Mutations in a minibinder directed at a PB1 domain-containing protein

The target is a PB1 domain-containing protein from the 50 kb inversion clade.

Target sequence: MESKPGQNIKLLCSYGGKIRPRSTDGELRYVGGHTRVLTVQRSISFSELMDKLREFCGSSVILRCLLPKGDLETLISITNDEDLSNIIEEYDRASSKLEHPMKVRAVLLPPKSAKKVSSAPSLSSASSSASHSPSRSPHTSAESLP

Starting binder sequence: PDALDRELERRFARFLRQLAVASPRPPMSRYRQYAEQIAARLGISPREARRRLRRIARRLMPRFPELRPFLERIAAQ

Backbone model:
Amino acid sequence: MESKPGQNIKLLCSYGGKIRPRSTDGELRYVGGHTRVLTVQRSISFSELMDKLREFCGSSVILRCLLPKGDLETLISITNDEDLSNIIEEYDRASSKLEHPMKVRAVLLPPKSAKKVSSAPSLSSASSSASHSPSRSPHTSAESLP
Amino acid sequence: PDALDRELERRFARFLRQLAVASPRPPMSRYRQYAEQIAARLGISPREARRRLRRIARRLMPRFPELRPFLERIAAQ
């Protein structure tokens, strides 16, 4: 059961793709992957949010957000409760005059250390814990990878 | 090198415009994260990026009066 509408926030999460410049004007765009909405309680802690994002994506991720009305040139890393509180407040301020609150636009990135322990033929010590997928659509998403 | 300063100033001004709309009193963590991020994107060290941004903040301060306290703290780094 969800709380009252005013107690939730929506994150528009992009993951599994790449940020690439557009060939015509150089403006950055998110290419490929998936973009999905995650709804959470406004009071969510950073730790709980990261747990939900891990379940949502099927792997650990780094959370970066765009400023309200911002672009992909500037991503704000969210790494603790203060960062999270600050970005929510900024979206609330930007949404105060809008009929519908803005969704918090997020880009979810693989962590550096765990980035490609799976299909990359690099080398190093693989994370043997499921080379590819504890995630909830691991095998199916493997087609997108190789 | 002069092209790098011009590019960094252009990007920083864009960041400040977005920041001014989003937050009247941004936390310094916004600057620290930006500096690390832009340093990586431009292939320079975070220390080098901050050194350049300190000077650029002084130059851009008249254009962003609502962010003056924020820019003063950057310039004083």
């Amino acid at each position: 059961m969800e709380s009252k509408p005013g107690q939730n926030i929506k994150l528009l999460c992009s993951y599994g793709g790449k940020i690439r410049p557009r060939s015509t004007d150089g403006e950055l765009r998110y290419v490929g992957g998936h973009t999905r909405v995650l709804t959470v309680q406004r009071s969510i802690s950073f730790s709980e949010l990261m747990d939900k994002l891990r379940e949502f994506c099927g792997s650990s991720v780094i959370l970066r957000c765009l400023l309200p009305k911002g672009d992909l040139e500037t991503l704000i890393s969210i790494t603790n409760d203060e960062d999270l509180s600050n970005i929510i407040e900024e979206y609330d301020r930007a949404s105060s005059k809008l009929e519908h609150p803005m969704k918090v636009r997020a880009v979810l990135l693989p962590p550096k250390s765990a980035k490609k322990v799976s299909s990359a033929p690099s080398l190093s010590s693989a994370s043997s814990s499921a080379s590819h997928s504890p995630s909830r659509s691991p095998h199916t998403s493997a087609e997108s990878l190789p | 090198p002069d092209a790098l300063d011009r590019e960094l100033e252009r990007r920083f001004a864009r960041f400040l415009r977005q920041l001014a709309v989003a937050s009247p009193r941004p936390p310094m963590s916004r600057y620290r994260q930006y500096a690390e991020q832009i340093a990586a994107r431009l292939g320079i060290s975070p220390r080098e990026a901050r050194r350049r941004l300190r000077r650029i903040a002084r130059r851009l301060m008249p254009r962003f009066p609502e962010l003056r306290p924020f820019l003063e703290r950057i310039a004083a780094q």

All complexes described here are modelled, and their binding outcomes are predicted rather than measured.

1. The predicted effect of binder mutations R30Y and A40E on affinity is highly beneficial. In helix 2, R30 lies against target I76 and forms a salt bridge with target E90. Y30 keeps the former contact and both packs against and hydrogen-bonds to target E90. Position 40 has no lasting contact before or after, so the aromatic ring is the likelier cause, although it is not tested alone. Both mutations are carried into the reference, the best design so far.

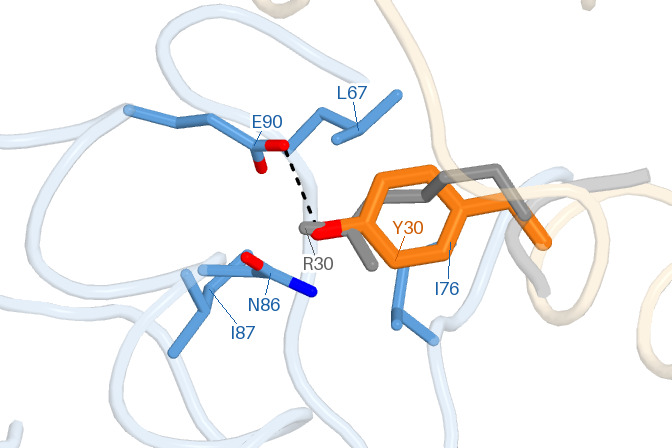
Binder mutation R30Y, with the old side chain in gray, the new one in orange, and target residues including L67, I76 and E90 in blue. Throughout, dashed lines are the polar contacts of just the one model drawn; the discussion ignores those that don't recur across predictions.

2. The F15L, A22E, R41L variant is predicted to be a much weaker binder than the reference. It cannot be placed on the target with confidence, so its contacts are unknown. In the reference, F15 rests on target T74, A22 on target L67 and P68, and R41 pairs with target E73. Removing that pairing, shrinking F15 or putting a carboxylate beside nonpolar residues could each contribute. The variant is discarded.

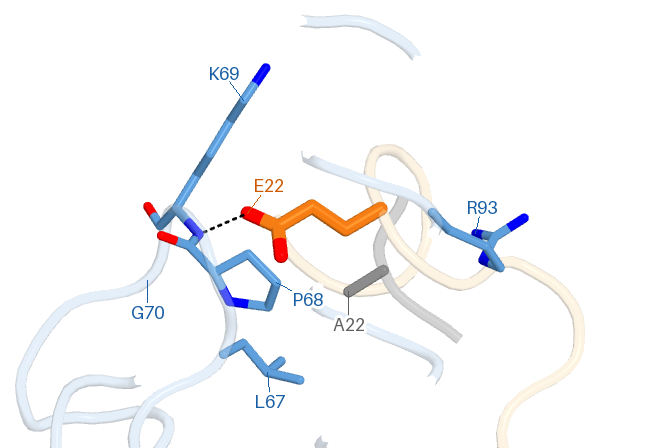
Binder mutation A22E with target L67, P68, K69, G70 and R93.

3. If S23G and P27A are made, the binder is expected to bind far worse, and neither is kept. Loop residue S23 hydrogen-bonds to and lies against target E90, whereas G23 only grazes target E90 and R93. A27 loses the faint contact of P27 with target N86. Besides removing a hydroxyl suited to the glutamate, these mutations may loosen the loop by adding a glycine and removing a proline.

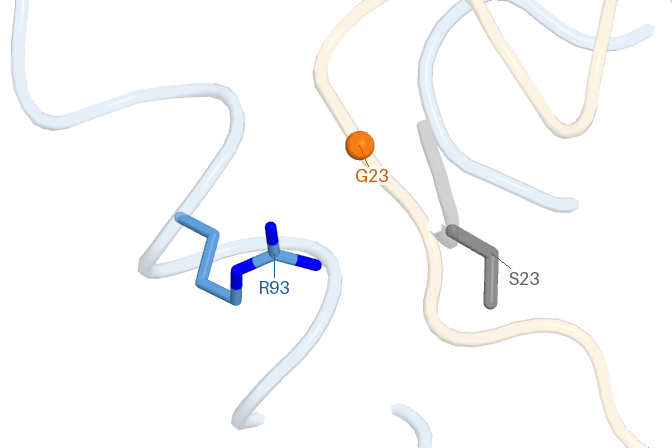
Binder mutation S23G with target R93, the old binder superimposed on the new pose.

4. The overall prediction for R11K, A22R, S29A and R41Y is much poorer binding, so the reference stands. Neither K11 nor Y41 keeps its predecessor's salt bridge to target E73, and binder R14 turns to that glutamate, abandoning target E27 and D71. R22 reaches target K69 but gives up target P68 and R93, while position 29 stays marginal. Disruption of the charge network is a plausible cause.

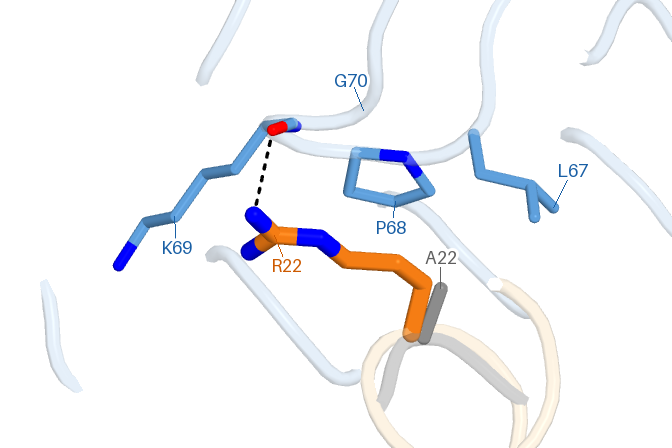
Binder mutation A22R with target L67, P68, K69 and G70, the old binder superimposed on the new pose.

5. Combining A22S and P27K yields a binder predicted to grip the target far less firmly than the reference. S22 still meets target P68 but loses target L67 and the backbone hydrogen bond to target R93. K27 settles against target N86, without rescuing the design. A hydroxyl may suit the nonpolar surface at target L67 less well than alanine's methyl group, though the lost proline could also matter. Neither mutation is retained.

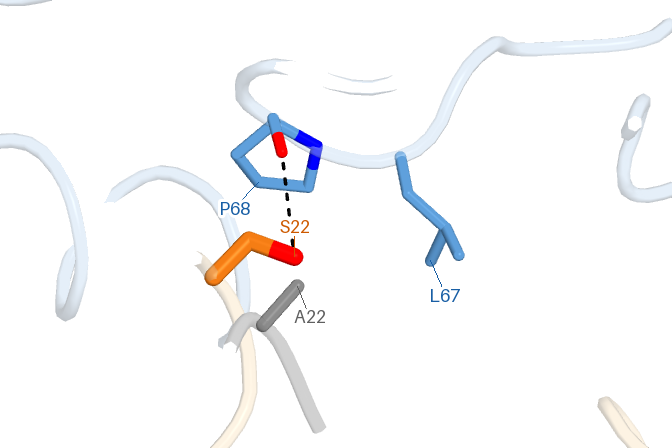
Binder mutation A22S with target L67 and P68.

6. The computed effect of R14H, Q18N and Y30V on affinity is severely detrimental, and they are dropped. No reliable binding mode emerges. In the reference, R14 bridges to target E27 and D71, Q18 hydrogen-bonds to target D71, and Y30 covers target I76 and E90. Every replacement is shorter and histidine is mostly uncharged, so helices 1 and 2 may lose their hold together.

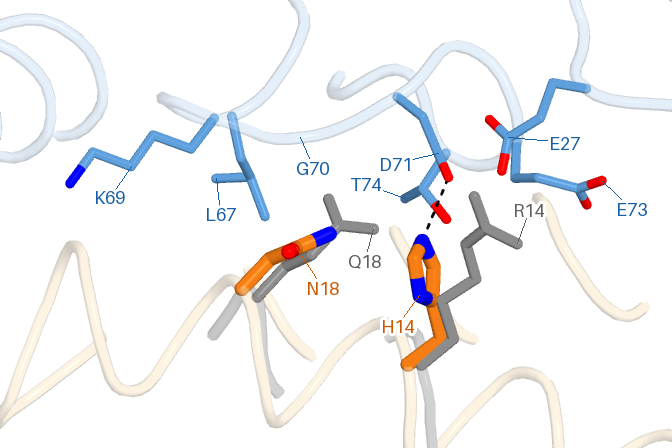
Binder mutations Q18N and R14H with target residues including E27, D71, E73 and T74.

7. The F15L, A22L, S29D variant is modelled as a far weaker binder than the reference and is set aside. Both leucines preserve the existing contacts, L15 with target T74 and L22 with target L67, P68 and R93. D29, however, brings a negative charge close to target D83, and binder L19 loses target L67. Repulsion is a reasonable explanation, but altered fit around the leucines cannot be excluded.

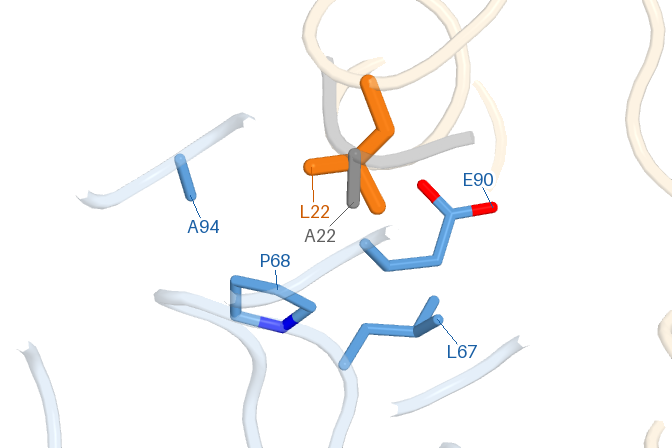
Binder mutation A22L with target L67, P68, E90 and A94.

8. If R14W, A22V, Q33I and Q37K are introduced, binding is predicted to be much worse. The modelled arrangement is too uncertain to interpret. Tryptophan cannot reproduce the salt bridges from R14 to target E27 and D71, nor can an isoleucine side chain supply the hydrogen bond from Q33 to the backbone of target S77. The other mutations alter residues that meet target P68 and L75. None is carried forward.

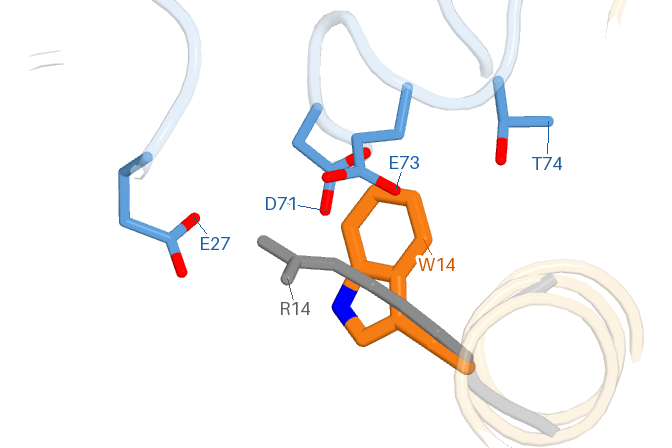
Binder mutation R14W with target E27, D71, E73 and T74, the variant superimposed on the earlier design's pose.

9. For R14Y, A22K and R41N, the net prediction is greatly weakened binding, leaving the reference unchanged. Y14 hydrogen-bonds to target D71 but forms no salt bridges, N41 lets go of target E73, and binder R11 also loses that glutamate. K22 shifts from target P68 and R93 toward target K69 and G70. Neutral polar groups appear to be poor substitutes for arginine at this acidic patch, although K22 may share responsibility.

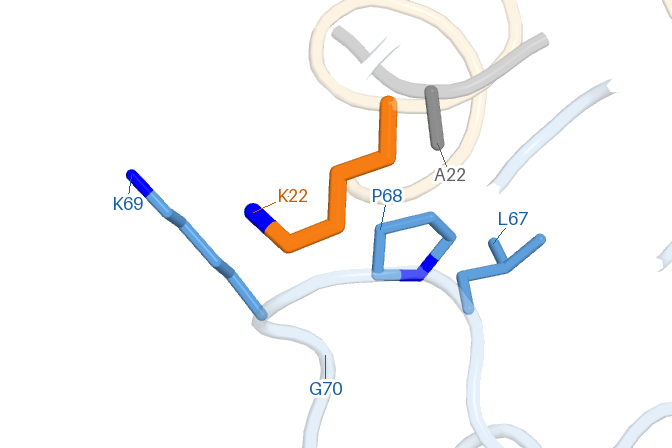
Binder mutation A22K with target L67, P68, K69 and G70.

10. Together, R17G, A20L, V21D and A35V yield a binder expected to hold the target more firmly than the reference. V21 has no persistent partner, whereas D21 forms a salt bridge from the loop to target K69. The other mutated positions stay off the interface. Packing also shifts, as binder F15 and Y30 gain target L67 while A22 loses it. The new charge pair is the most direct explanation, but indirect effects remain possible. This design becomes the reference.

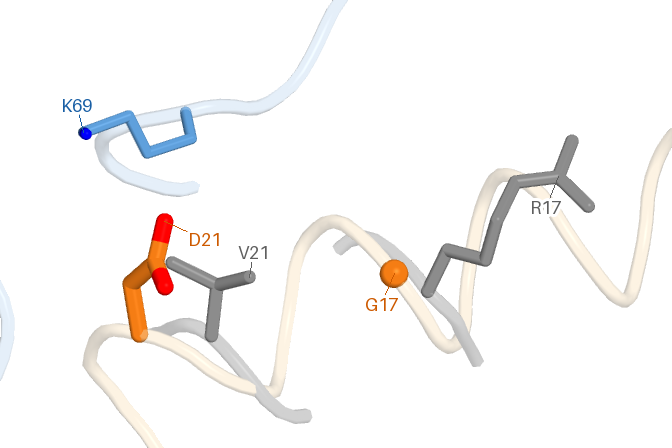
Binder mutations V21D and R17G with target K69.

11. The expected effect of G17D, L20I, Y30W and E40A on affinity is strongly detrimental. W30 extends its packing to target N86 and I87 but lacks the hydrogen bond from Y30 to target E90, and binder P24 comes away from target R93. Positions 17, 20 and 40 make no sustained contact in either design. The tyrosine hydroxyl may therefore be worth more than a larger ring, though the trial does not isolate it. The reference is kept.

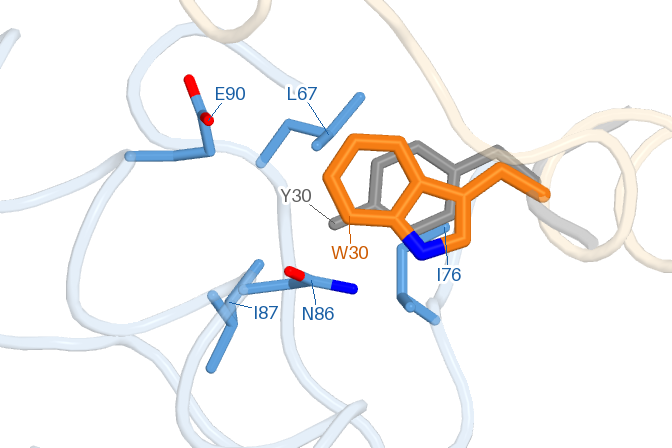
Binder mutation Y30W with target L67, I76, N86, I87 and E90.

12. The Q18H, Y30K, R41F variant is computed to bind much more weakly than the reference and is not retained. Its position on the target is unresolved. R41 only brushes target L28 in this reference, which points toward the other mutations. K30 could in principle pair with target E90 but has no ring to cover target L67 and I76, and H18 may not match the hydrogen-bond geometry of Q18 at target D71.

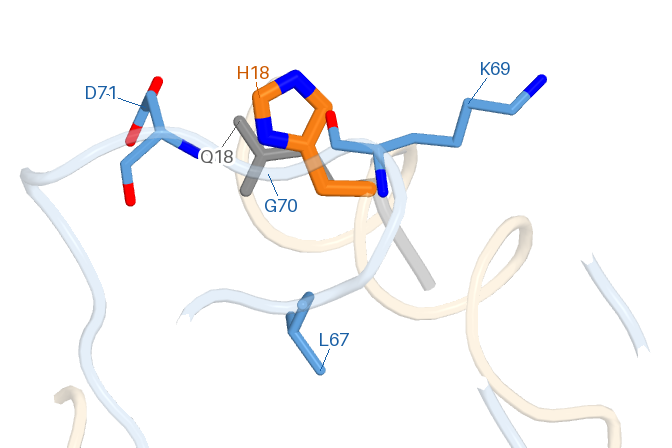
Binder mutation Q18H with target L67, K69, G70 and D71, the variant superimposed on the earlier design's pose.

13. If R11K and Q18N are made, the binder is predicted to bind far worse, so both are discarded. K11 preserves the salt bridge with target E73. N18 hydrogen-bonds to target D71 and T74 but no longer lies against target K69 and G70, and binder F15 loses target L67. Glutamine's extra methylene group may provide packing that hydrogen bonds cannot replace, although a cost from the lysine is also possible.

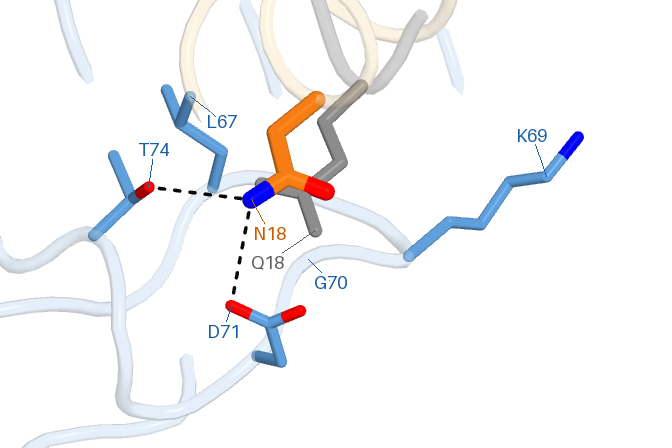
Binder mutation Q18N with target L67, K69, G70, D71 and T74.

14. The overall prediction for Q37H, E40A and M61L is improved binding. In helix 2, Q37 contacts target L75 and its backbone, whereas H37 rests against target E73 and hydrogen-bonds to its side chain and backbone. Binder Q18 gains a hydrogen bond to target T74, and R41 one to the backbone of target G26. Positions 40 and 61 lack stable target contacts, so the imidazole, a flat hydrogen-bond donor, probably accounts for the gain. All three mutations enter the reference.

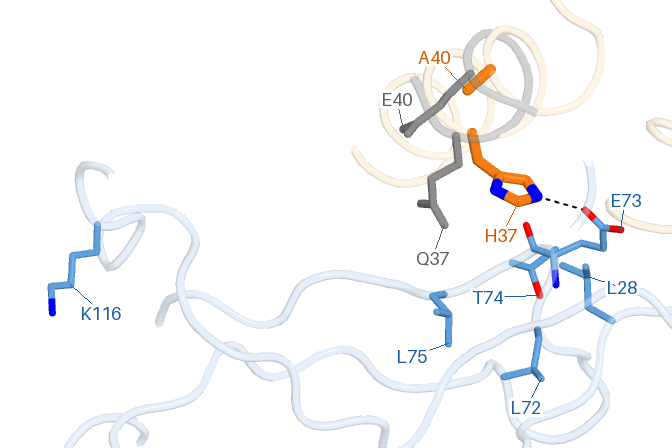
Binder mutations Q37H and E40A with target residues including L28, E73, T74 and L75.

15. The set R14P, L19A, A22F and Y34F yields a binder predicted to grip much less firmly than the reference, and it is dropped. No trustworthy complex is obtained. Proline removes the charge that pairs with target E27 and D71 and probably distorts helix 1. A19 shortens a side chain that meets target L67, F22 adds bulk beside target P68, and F34 removes a hydroxyl near target T74. Their contributions cannot be separated.

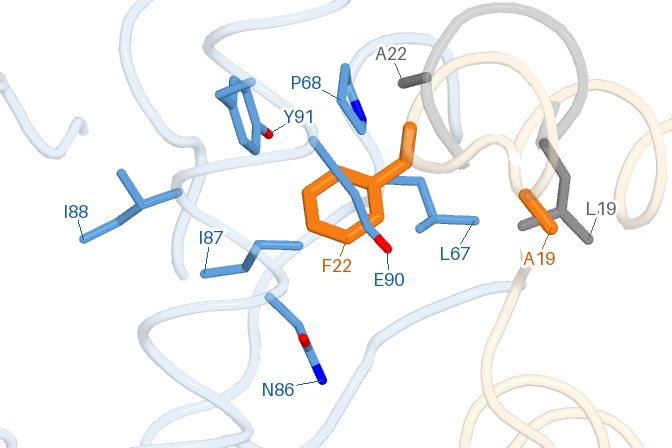
Binder mutations A22F and L19A with target residues including L67, P68 and E90, the variant superimposed on the earlier design's pose.

16. The modelled effect of Y30I and Y34E on affinity is highly detrimental, and neither is adopted. The variant finds no well-defined placement. In the reference, Y30 spans target L67, I76 and E90 while Y34 rests on target T74. Losing both rings and the hydrogen bond to target E90 probably undermines this face of helix 2, and E34 adds negative charge near an already acidic target loop.

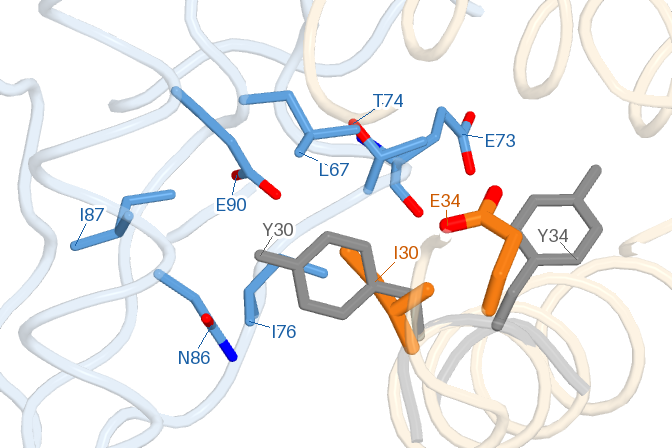
Binder mutations Y30I and Y34E with target residues including L67, T74, I76 and E90, the variant superimposed on the earlier design's pose.

The best design overall is that of trial 14, which is predicted to bind far better than the starting binder. It carries R17G, A20L, V21D, R30Y, A35V, Q37H and M61L, with position 40 returned to alanine.

Final binder sequence: PDALDRELERRFARFLGQLLDASPRPPMSYYRQYVEHIAARLGISPREARRRLRRIARRLLPRFPELRPFLERIAAQ

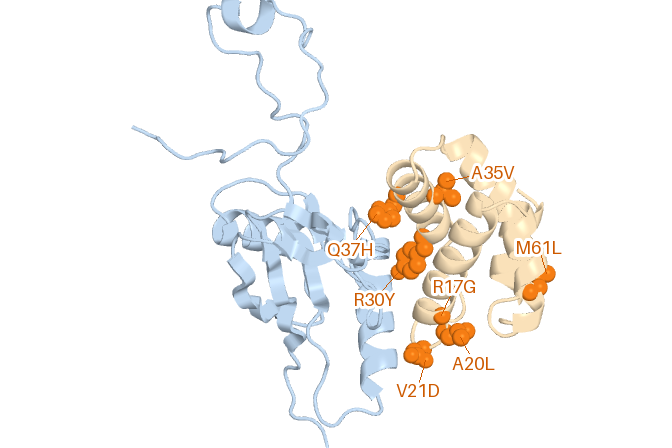
The whole final complex, with the target in pale blue, the binder in pale orange and side chains that differ from the start as orange spheres.

Because every trial combines mutations, preferences at single positions remain inferences. The predictions favor arginines at binder positions 11, 14 and 41, facing target E27, D71 and E73. They favor hydrogen-bonding side chains of suitable reach around them: Q18 for target D71 and T74, H37 for target E73, and Q33 for target S77. At position 30 the preferred residue is tyrosine, which both covers target L67 and I76 and hydrogen-bonds to target E90. Binder F15 and Y34 supply aromatic packing on target T74, and L19 nonpolar packing on target L67.

In the binder's loop, the predictions favor a small A22 beside target P68, the S23 hydroxyl for target E90, and P24 against target R93. D21 accompanies a predicted gain, although its salt bridge to target K69 is not among the final design's established contacts. The predictions disfavor designs that neutralize R14, shorten Q18, replace Y30, make position 22 larger or polar, remove P27, or place an acid at position 29 beside target D83.